# Antibody substitutions against a DUF3301 domain-containing protein

A glutamate sits on a loop just ahead of a beta strand, offering both its charge and its backbone to a partner. It belongs to the target, a DUF3301 domain-containing protein from a Gammaproteobacteria bacterium. The binder is an antibody Fv.

Target sequence: MNALTFLFALAILVWFWQNSLRFREYAVQKCKTVCRDMDLQLLDETVALHKFTLARDGSRQIKILRRYHFEFSLQGYDRYEGSITFLGQGVDHIQLDHPEGQIIMHHDQIKVLH

Starting design: VH: QVQLVQSGAEVKKPGSSVKVSCKASGGFFKIFAISWVRQAPGQGLEWMGWILALLDETNYAQKFQGRVIITADESSNTAYMELNSLKSEDTAVYYCAKDPSVEIYPSGPKLDGDLDIWGQGTMVTVSS VL: DIVLTQTPLSLPVSLGDQASISCRSSQSVVDSNGDTLFHWYLQKPGQSPKLLIYKVSNRYSGVPDRFSGSGSGTDFTLKISRVEAEDLGVYFCSQTDGDGTATFGAGTKLELK

Modelled complex:
């Protein structure tokens, strides 16, 4: 008799699915903000989860690492790859790749009064 | 491949100013930093400063602080270096160079300093 | 301020010789990523400098494998296993500190005997 176990596993699976959809929307908004602040054009619908794993932060706490890939344009007709990496709920870094250069933006998640 | 094309040679009198341009052809200016390095005749290389156009942020060598102004025009993909109050010892070839690896922290940008592409150089001669 | 001391200042060689150029830094600088931002450049007569080695030991694209860089702390070395005519010129070491300030060595002229 594993019906209760099956229903519990299904509920966990649904919860993960809903949580992943909410996080993807959050990631899209962060990518839009970053691209807008740098006068870059985020290519719509290119934000996709590439990596999902466990990692330690600087305080040795284990957190979920999520890395999304996206594409952006500099001039409207070109496309280049970028990525945004989250450690838990916070952005760890954003990377922009181009044949002539690479920019990595690190976000300080340390708050004075957290 | 990015090429850095600099403005032509200049002859200046002491006390005047010079403004050297560096145009990035074939590449996008925003993705990398531009460093300025000079070389007096028969001498070594001397770093003057850098600009990161993405953040409109500059860093100058202490020796040139107050005399050097580095700017960028993103619409033309051109960086400029202006050196004021020229002296005869400022006679040198002035280079711009690309720094392709930039990390940005809340405390400011960090550059690796591996200058991979250099302009052809601009000779500036300061004489009476 | 960082001071880079290159030795020798002049290095006469015959083609095919092994060459070794040393650069000593007045202080060790390691960035927040654990990288040592130490680089080597070659300037041939009448030309702009060209990047050879970045971050101590990494050859830049197109640089022949006869060039190798090594070192740690404050002592760094560039080696050329078999000198060719195209290798003649002035070699500069460089170090970048944490705020992007760069310093260059005085240069080592590699020339024929």
């Amino acid at each position: 008799m594993n019906a209760l176990t099956f229903l519990f596993a299904l509920a966990i699976l649904v919860w993960f699915w809903q949580n992943s959809l909410r996080f993807r929307e959050y990631a899209v908004q962060k990518c839009k903000t970053v691209c807008r602040d740098m006068d870059l054009q985020l290519l719509d619908e290119t934000v996709a989860l590439h990596k999902f794993t466990l990692a330690r932060d600087g305080s040795r706490q284990i957190k979920i690492l999520r890395r999304y890939h996206f594409e952006f344009s500099l001039q409207g007709y070109d496309r280049y790859e970028g990525s945004i990496t989250f450690l838990g709920q916070g952005v760890d870094h954003i990377q922009l790749d181009h044949p002539e250069g690479q920019i990595i933006m690190h976000h300080d998640q340390i708050k004075v009064l957290h | 491949q990015v090429q850095l094309v600099q403005s032509g040679a200049e002859v200046k009198k002491p006390g005047s100013s010079v403004k050297v341009s560096c145009k990035a052809s074939g590449g996008f200016f925003k993705i990398f930093a531009i460093s300025w390095v000079r070389q007096a005749p028969g001498q070594g290389l001397e770093w003057m400063g850098w600009i990161l156009a993405l953040l409109d942020e500059t860093n100058y060598a202490q020796k040139f602080q107050g005399r050097v102004i580095i700017t960028a025009d993103e619409s033309s993909n051109t960086a400029y270096m202006e050196l004021n109050s020229l002296k005869s010892e400022d006679t040198a070839v002035y280079y711009c160079a690309k720094d392709p690896s930039v990390e940005i922290y809340p405390s400011g940008p960090k550059l690796d300093g591996d200058l991979d592409i250099w302009g052809q150089g601009t000779m500036v001669t300061v004489s009476s | 301020d960082i001071v880079l001391t290159q030795t020798p200042l002049s290095l006469p060689v015959s083609l095919g010789d092994q060459a070794s150029i040393s650069c000593r830094s007045s202080q060790s600088v390691v960035d927040s990523n654990g990288d040592t931002l130490f680089h080597w450049y070659l300037q041939k007569p009448g030309q702009s400098p060209k990047l050879l080695i970045y971050k101590v030991s990494n050859r830049y694209s197109g640089v022949p494998d006869r060039f190798s860089g090594s070192g740690s702390g404050t002592d760094f070395t560039l080696k050329i296993s078999r000198v060719e005519a195209e290798d003649l010129g002035v070699y500069f070491c460089s170090q970048t500190d944490g705020d992007g300030t760069a310093t260059f060595g005085a240069g080592t002229k590699l020339e024929l005997k």

Nothing here is measured; every structure and outcome is a computed prediction. H: and L: mark the antibody's heavy and light chains, and residues without a prefix are the target's. Numbering is sequential along each chain.

At the start, H:Lys98 forms a salt bridge with that glutamate, Glu100. CDR-H3 pairs backbone to backbone with Gln102, Ile104 and His106, while CDR-H1 and CDR-H2 lie near Met38, Leu74 and Ile103. Each trial makes one substitution in the incumbent, the best design so far.

## Trial 1: H:I31H

Is H:I31H predicted to be affinity-enhancing, affinity-reducing or neutral?

Result: Neutral, so the incumbent stays. In CDR-H1, H:Ile31 rests against Leu74, His98 and Gly101. Histidine hydrogen-bonds to His98 and the Met38 backbone and touches Ile103. However, H:Lys30 loses its own bond to Met38, H:Leu54 leaves Ile103, and the H:Lys98 salt bridge opens. Gains and losses may cancel.

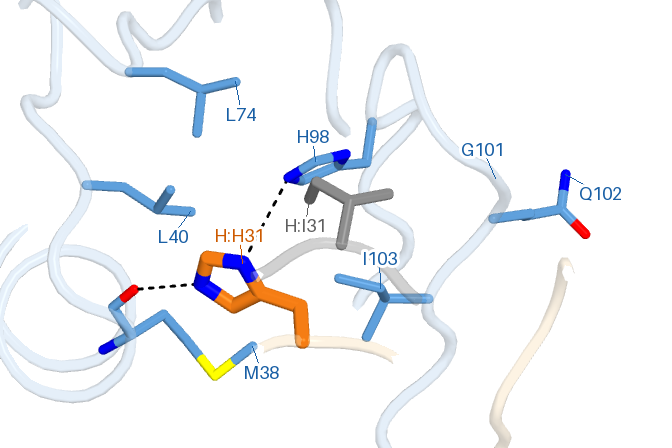
H:I31H, with the old side chain gray, the new one orange, and target residues including Met38, His98 and Ile103 blue. Dashes in these pictures mark polar contacts in a single prediction; a bond that most other predictions lack is treated as absent in the text.

## Trial 2: H:P100G

Is the binder improved by H:P100G?

Result: It appears not; predicted binding worsens. H:Pro100 in CDR-H3 shares a backbone hydrogen bond with Gln102, whereas the glycine variant cannot be placed reliably on the target. Proline restricts the backbone and glycine frees it, so the ring may hold the loop ready for pairing.

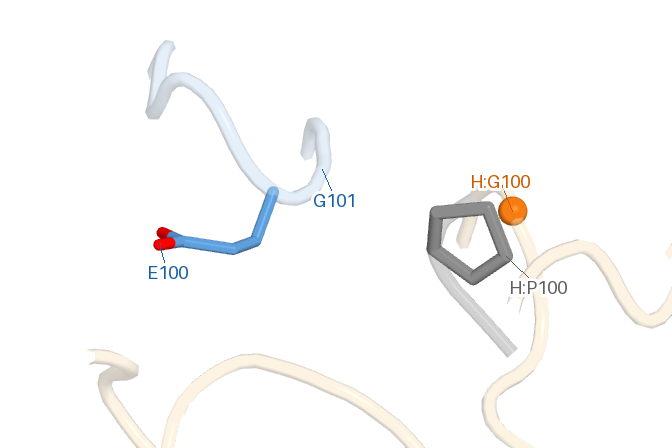
H:P100G beside Glu100 and Gly101.

## Trial 3: H:K98R

What binding outcome is expected from H:K98R?

Result: Likely severe impairment relative to the incumbent. At the base of CDR-H3, H:Lys98 engages both the charge and the backbone of Glu100. With arginine, no dependable binding arrangement emerges. Both residues are positive, so the problem may be the longer, broader shape of arginine.

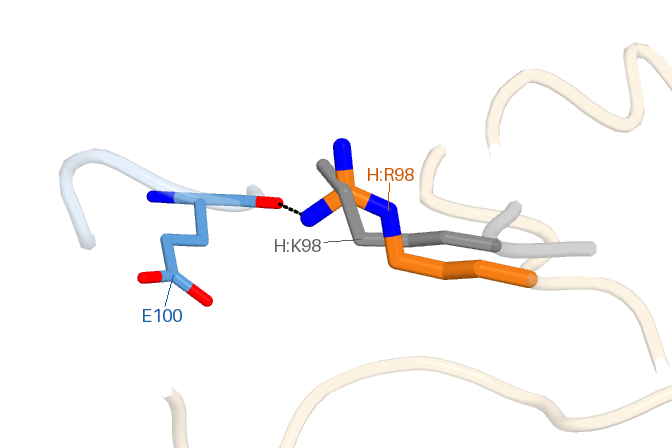
H:K98R beside Glu100.

## Trial 4: H:P106L

Could you check whether H:P106L gives the target a stronger partner?

Result: No, the prediction is a weaker one. H:Pro106 in CDR-H3 only grazes His106. Leucine lies against Asp108 and bonds to it through its backbone, while H:Ile104 reaches Gln109. These added contacts do not explain the decline; losing proline's stiffness might.

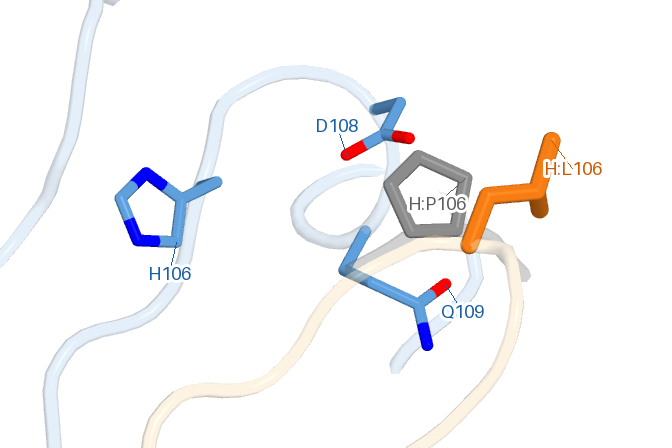
H:P106L with His106, Asp108 and Gln109.

## Trial 5: H:F28P

In which direction does H:F28P push binding?

Result: Nowhere; modelled binding stays about level, and the incumbent remains. Proline touches Leu74, as H:Phe28 in CDR-H1 does, and nearby H:Ile31 picks up Leu96 and Ile103. In this design, the aromatic ring seems dispensable.

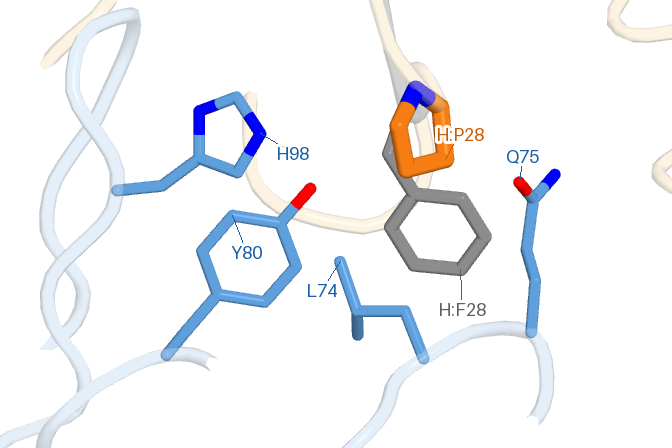
H:F28P with Leu74, Gln75, Tyr80 and His98.

## Trial 6: H:V102W

Does H:V102W class as affinity-enhancing, affinity-reducing or neutral?

Result: Affinity-reducing, by prediction. H:Val102 sits midway along the paired stretch of CDR-H3, its backbone bonded to those of Gln102 and Ile104. The tryptophan variant has no convincing fit on the target. Valine favors an extended strand, and a bulky indole may crowd the pairing.

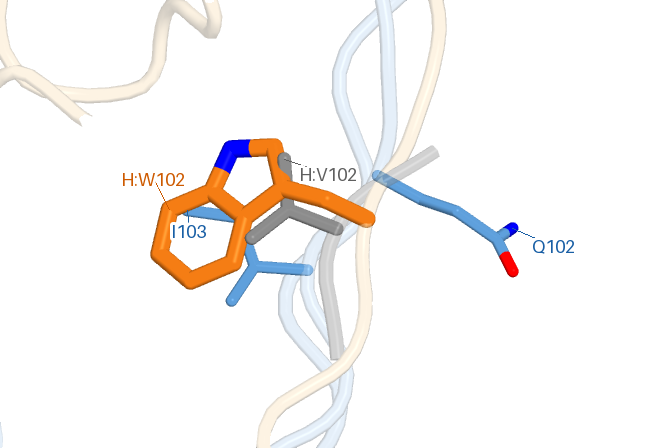
H:V102W beside Gln102 and Ile103.

## Trial 7: H:I31Y

Does H:I31Y improve the binder?

Result: It appears so; predicted binding strengthens, and this variant becomes the incumbent. Tyrosine keeps isoleucine's contact with Leu74, trades His98 and Gly101 for Met38, Leu40 and Ile103, and hydrogen-bonds to the Met38 backbone in place of H:Lys30. H:Phe28 now meets Glu100 and Gly101, and H:Tyr105 bonds to His106.

A ring with a polar tip plausibly suits this hydrophobic patch and its accessible backbone. Histidine also bonds to Met38 without a net gain, so tyrosine's broader packing may be the difference.

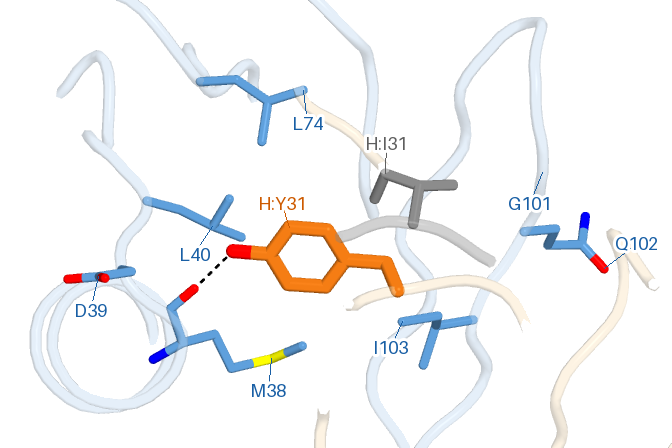
H:I31Y among Met38, Leu40, Leu74 and Ile103.

## Trial 8: H:Y31N

How is H:Y31N expected to bind relative to the incumbent?

Result: Likely far worse. The ring covering Met38, Leu40, Leu74 and Ile103 is gone, and the complex can no longer be modelled with confidence. Asparagine can form hydrogen bonds, but it offers less packing surface than isoleucine, histidine or tyrosine, probably too little for this patch.

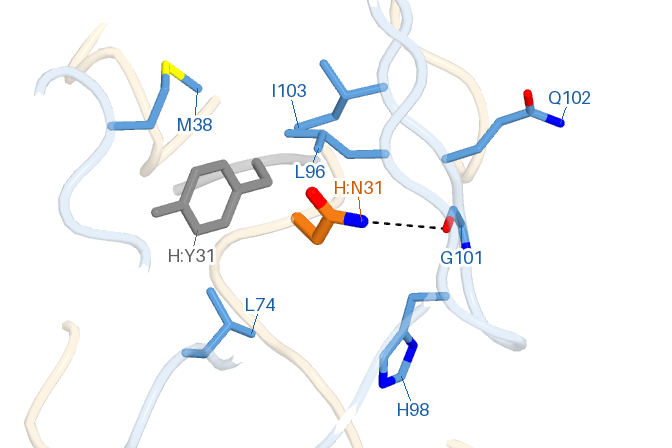
H:Y31N with Met38, Leu74, His98 and Ile103.

## Trial 9: H:I104Y

Would H:I104Y give the target a stronger partner than the incumbent?

Result: No, a weaker one is predicted. Tyrosine preserves this CDR-H3 residue's backbone bonds to Ile104 and His106 and its contact with Met105, and adds Ile103. Farther away, Glu100 loses the H:Lys98 salt bridge and a backbone bond from framework residue H:Val2. The larger ring may shift how the antibody sits.

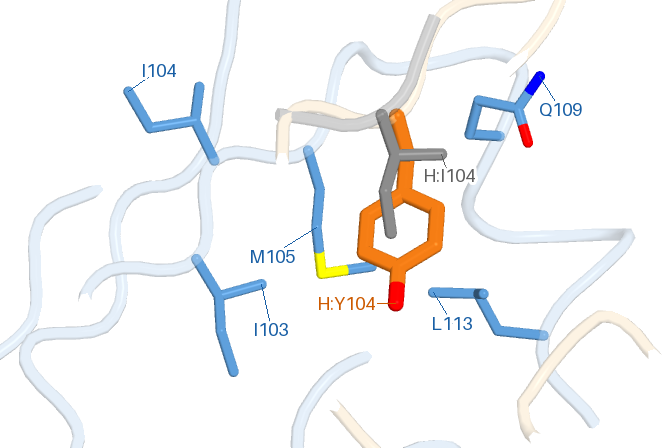
H:I104Y with Ile103, Ile104 and Met105.

## Trial 10: H:L55F

Which way does H:L55F move binding?

Result: Downward, as computed. H:Leu55 in CDR-H2 leans on Leu113, but phenylalanine finds no lasting contact with the target, and the H:Lys98 salt bridge is lost. A flat ring seems to fit here less well than a branched side chain, although both are hydrophobic.

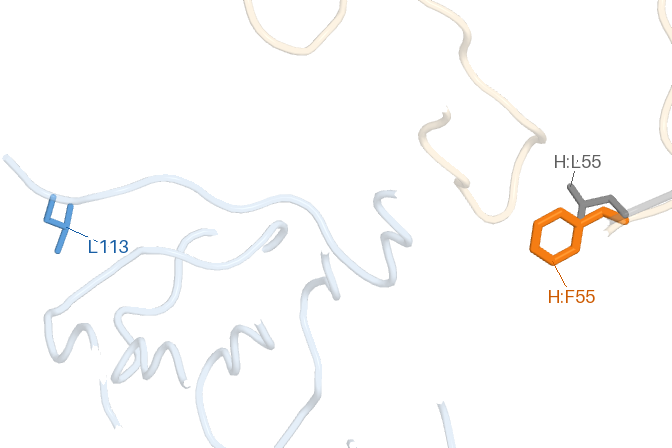
H:L55F beside Leu113.

## Trial 11: H:G27S

Should H:G27S be called affinity-enhancing, affinity-reducing or neutral?

Result: Affinity-enhancing in the prediction, so it joins H:I31Y in the incumbent. H:Gly27 in CDR-H1 merely brushes Leu74 and Gln75, whereas serine settles against Gln75 with no other contacts changing. A small polar side chain suits a glutamine neighbor, and replacing glycine may also steady the loop.

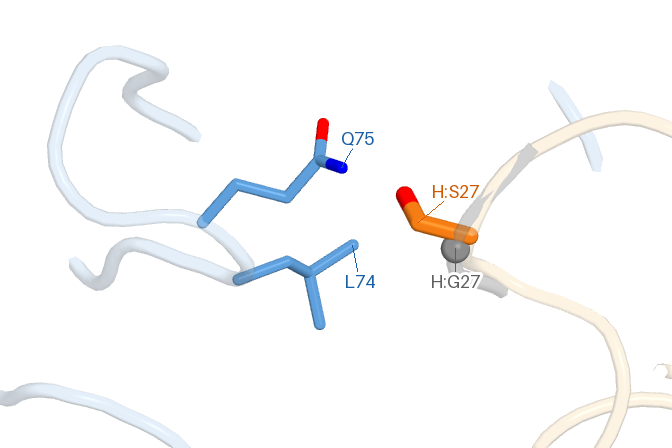
H:G27S beside Leu74 and Gln75.

## Trial 12: H:S27N

Is the binder any better with H:S27N?

Result: It appears not; predicted binding hardly changes, and serine stays. Asparagine keeps the Gln75 contact, adds a hydrogen bond to it and reaches Leu74. The new bond may only repay the cost of stripping water from the amide.

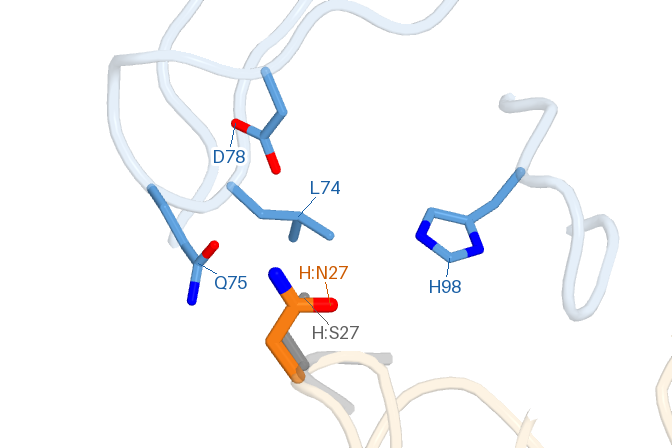
H:S27N with Leu74, Gln75, Asp78 and His98.

## Trial 13: H:L54I

What is the expected effect of H:L54I on binding?

Result: Likely comparable to the incumbent, which is retained. H:Leu54 in CDR-H2 touches Met38 and Leu113, while isoleucine keeps only Met38. Glu100 loses the H:Val2 bond and the H:Lys98 salt bridge but gains backbone bonds from H:Ser27 and H:Phe28, which may compensate.

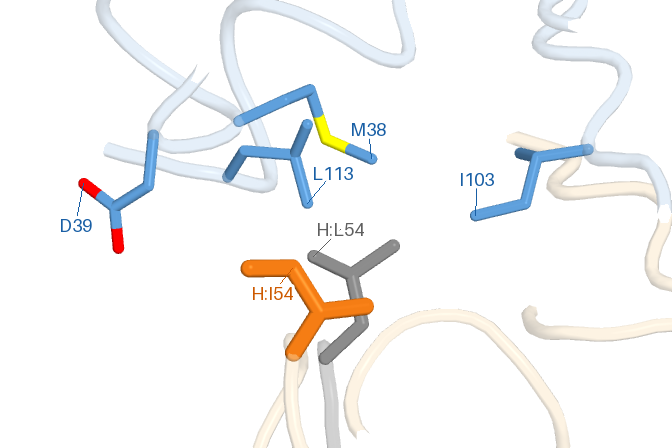
H:L54I with Met38, Asp39, Ile103 and Leu113.

## Trial 14: H:F28L

Can you tell me whether H:F28L makes a stronger partner for the target?

Result: No, a far weaker one is predicted. H:Phe28 now lies across His98, Glu100 and Gly101. Leucine exchanges Gly101 for Leu74, and Glu100 again loses the H:Val2 bond and the H:Lys98 salt bridge, this time without replacement bonds.

Proline is tolerated here in the starting design, where the ring rests on Leu74. Phenylalanine may therefore matter only in its new setting, alongside H:Tyr31 and H:Ser27, though the two trials test different replacements.

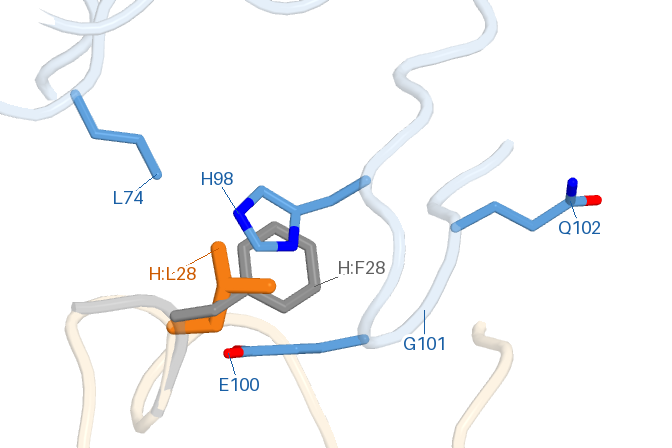
H:F28L with Leu74, His98, Glu100 and Gly101.

## Trial 15: H:P100G

In which direction does H:P100G push the current incumbent's binding?

Result: Downward, according to the prediction, so proline stays. Glycine loses the backbone bond to Gln102 and only skims that stretch of the target. H:Phe32 gains contacts, but H:Ser27 leaves Gln75 and H:Phe28 leaves His98. As in trial 2, a looser CDR-H3 is a plausible cause.

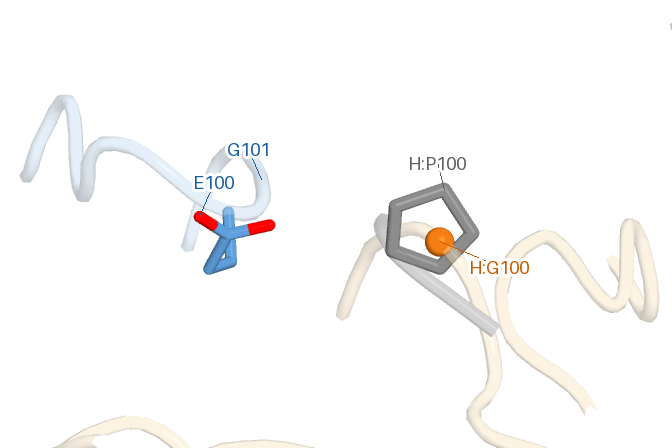
H:P100G near Glu100 and Gly101.

## The final design

The best design carries H:G27S and H:I31Y. It is predicted to bind far better than the starting design, with moderate confidence in the modelled interface.

Final design: VH: QVQLVQSGAEVKKPGSSVKVSCKASGSFFKYFAISWVRQAPGQGLEWMGWILALLDETNYAQKFQGRVIITADESSNTAYMELNSLKSEDTAVYYCAKDPSVEIYPSGPKLDGDLDIWGQGTMVTVSS VL: DIVLTQTPLSLPVSLGDQASISCRSSQSVVDSNGDTLFHWYLQKPGQSPKLLIYKVSNRYSGVPDRFSGSGSGTDFTLKISRVEAEDLGVYFCSQTDGDGTATFGAGTKLELK

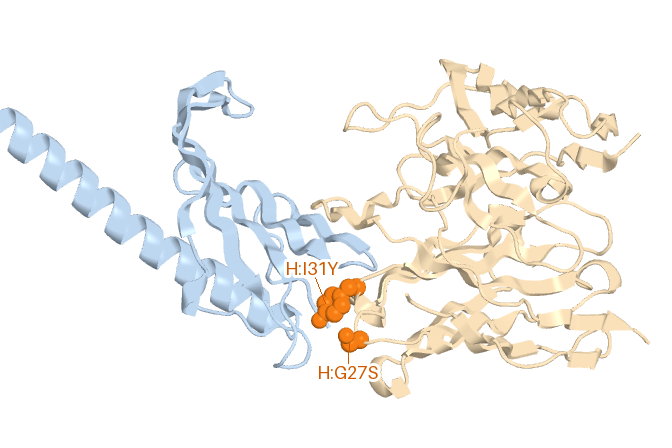
The whole final complex, with the target pale blue, the binder pale orange, and the side chains changed by H:G27S and H:I31Y as orange spheres.

## What does this target want from a binder?

The predictions favor a heavy-chain interface in which CDR-H3 pairs with the target strand from Gln102 to His106, using rigid H:Pro100 and beta-branched H:Val102 and H:Ile104. H:Lys98 meets Glu100 at one end, and H:Pro106 rests on His107 at the other.

In CDR-H1, they favor H:Tyr31 on the hydrophobic patch around Met38, accompanied by aromatic H:Phe28 over the Glu100 turn and a small polar residue, H:Ser27 or H:Asn27, beside Gln75. In CDR-H2, H:Leu54 and H:Ile54 serve about equally, and H:Leu55 is preferred to phenylalanine.

They disfavor replacing those CDR-H3 prolines with more flexible residues, putting large aromatics in place of H:Val102 or H:Ile104, exchanging H:Lys98 for arginine, and shrinking H:Tyr31 to asparagine or H:Phe28 to leucine. Extra contacts alone do not ensure better predicted binding.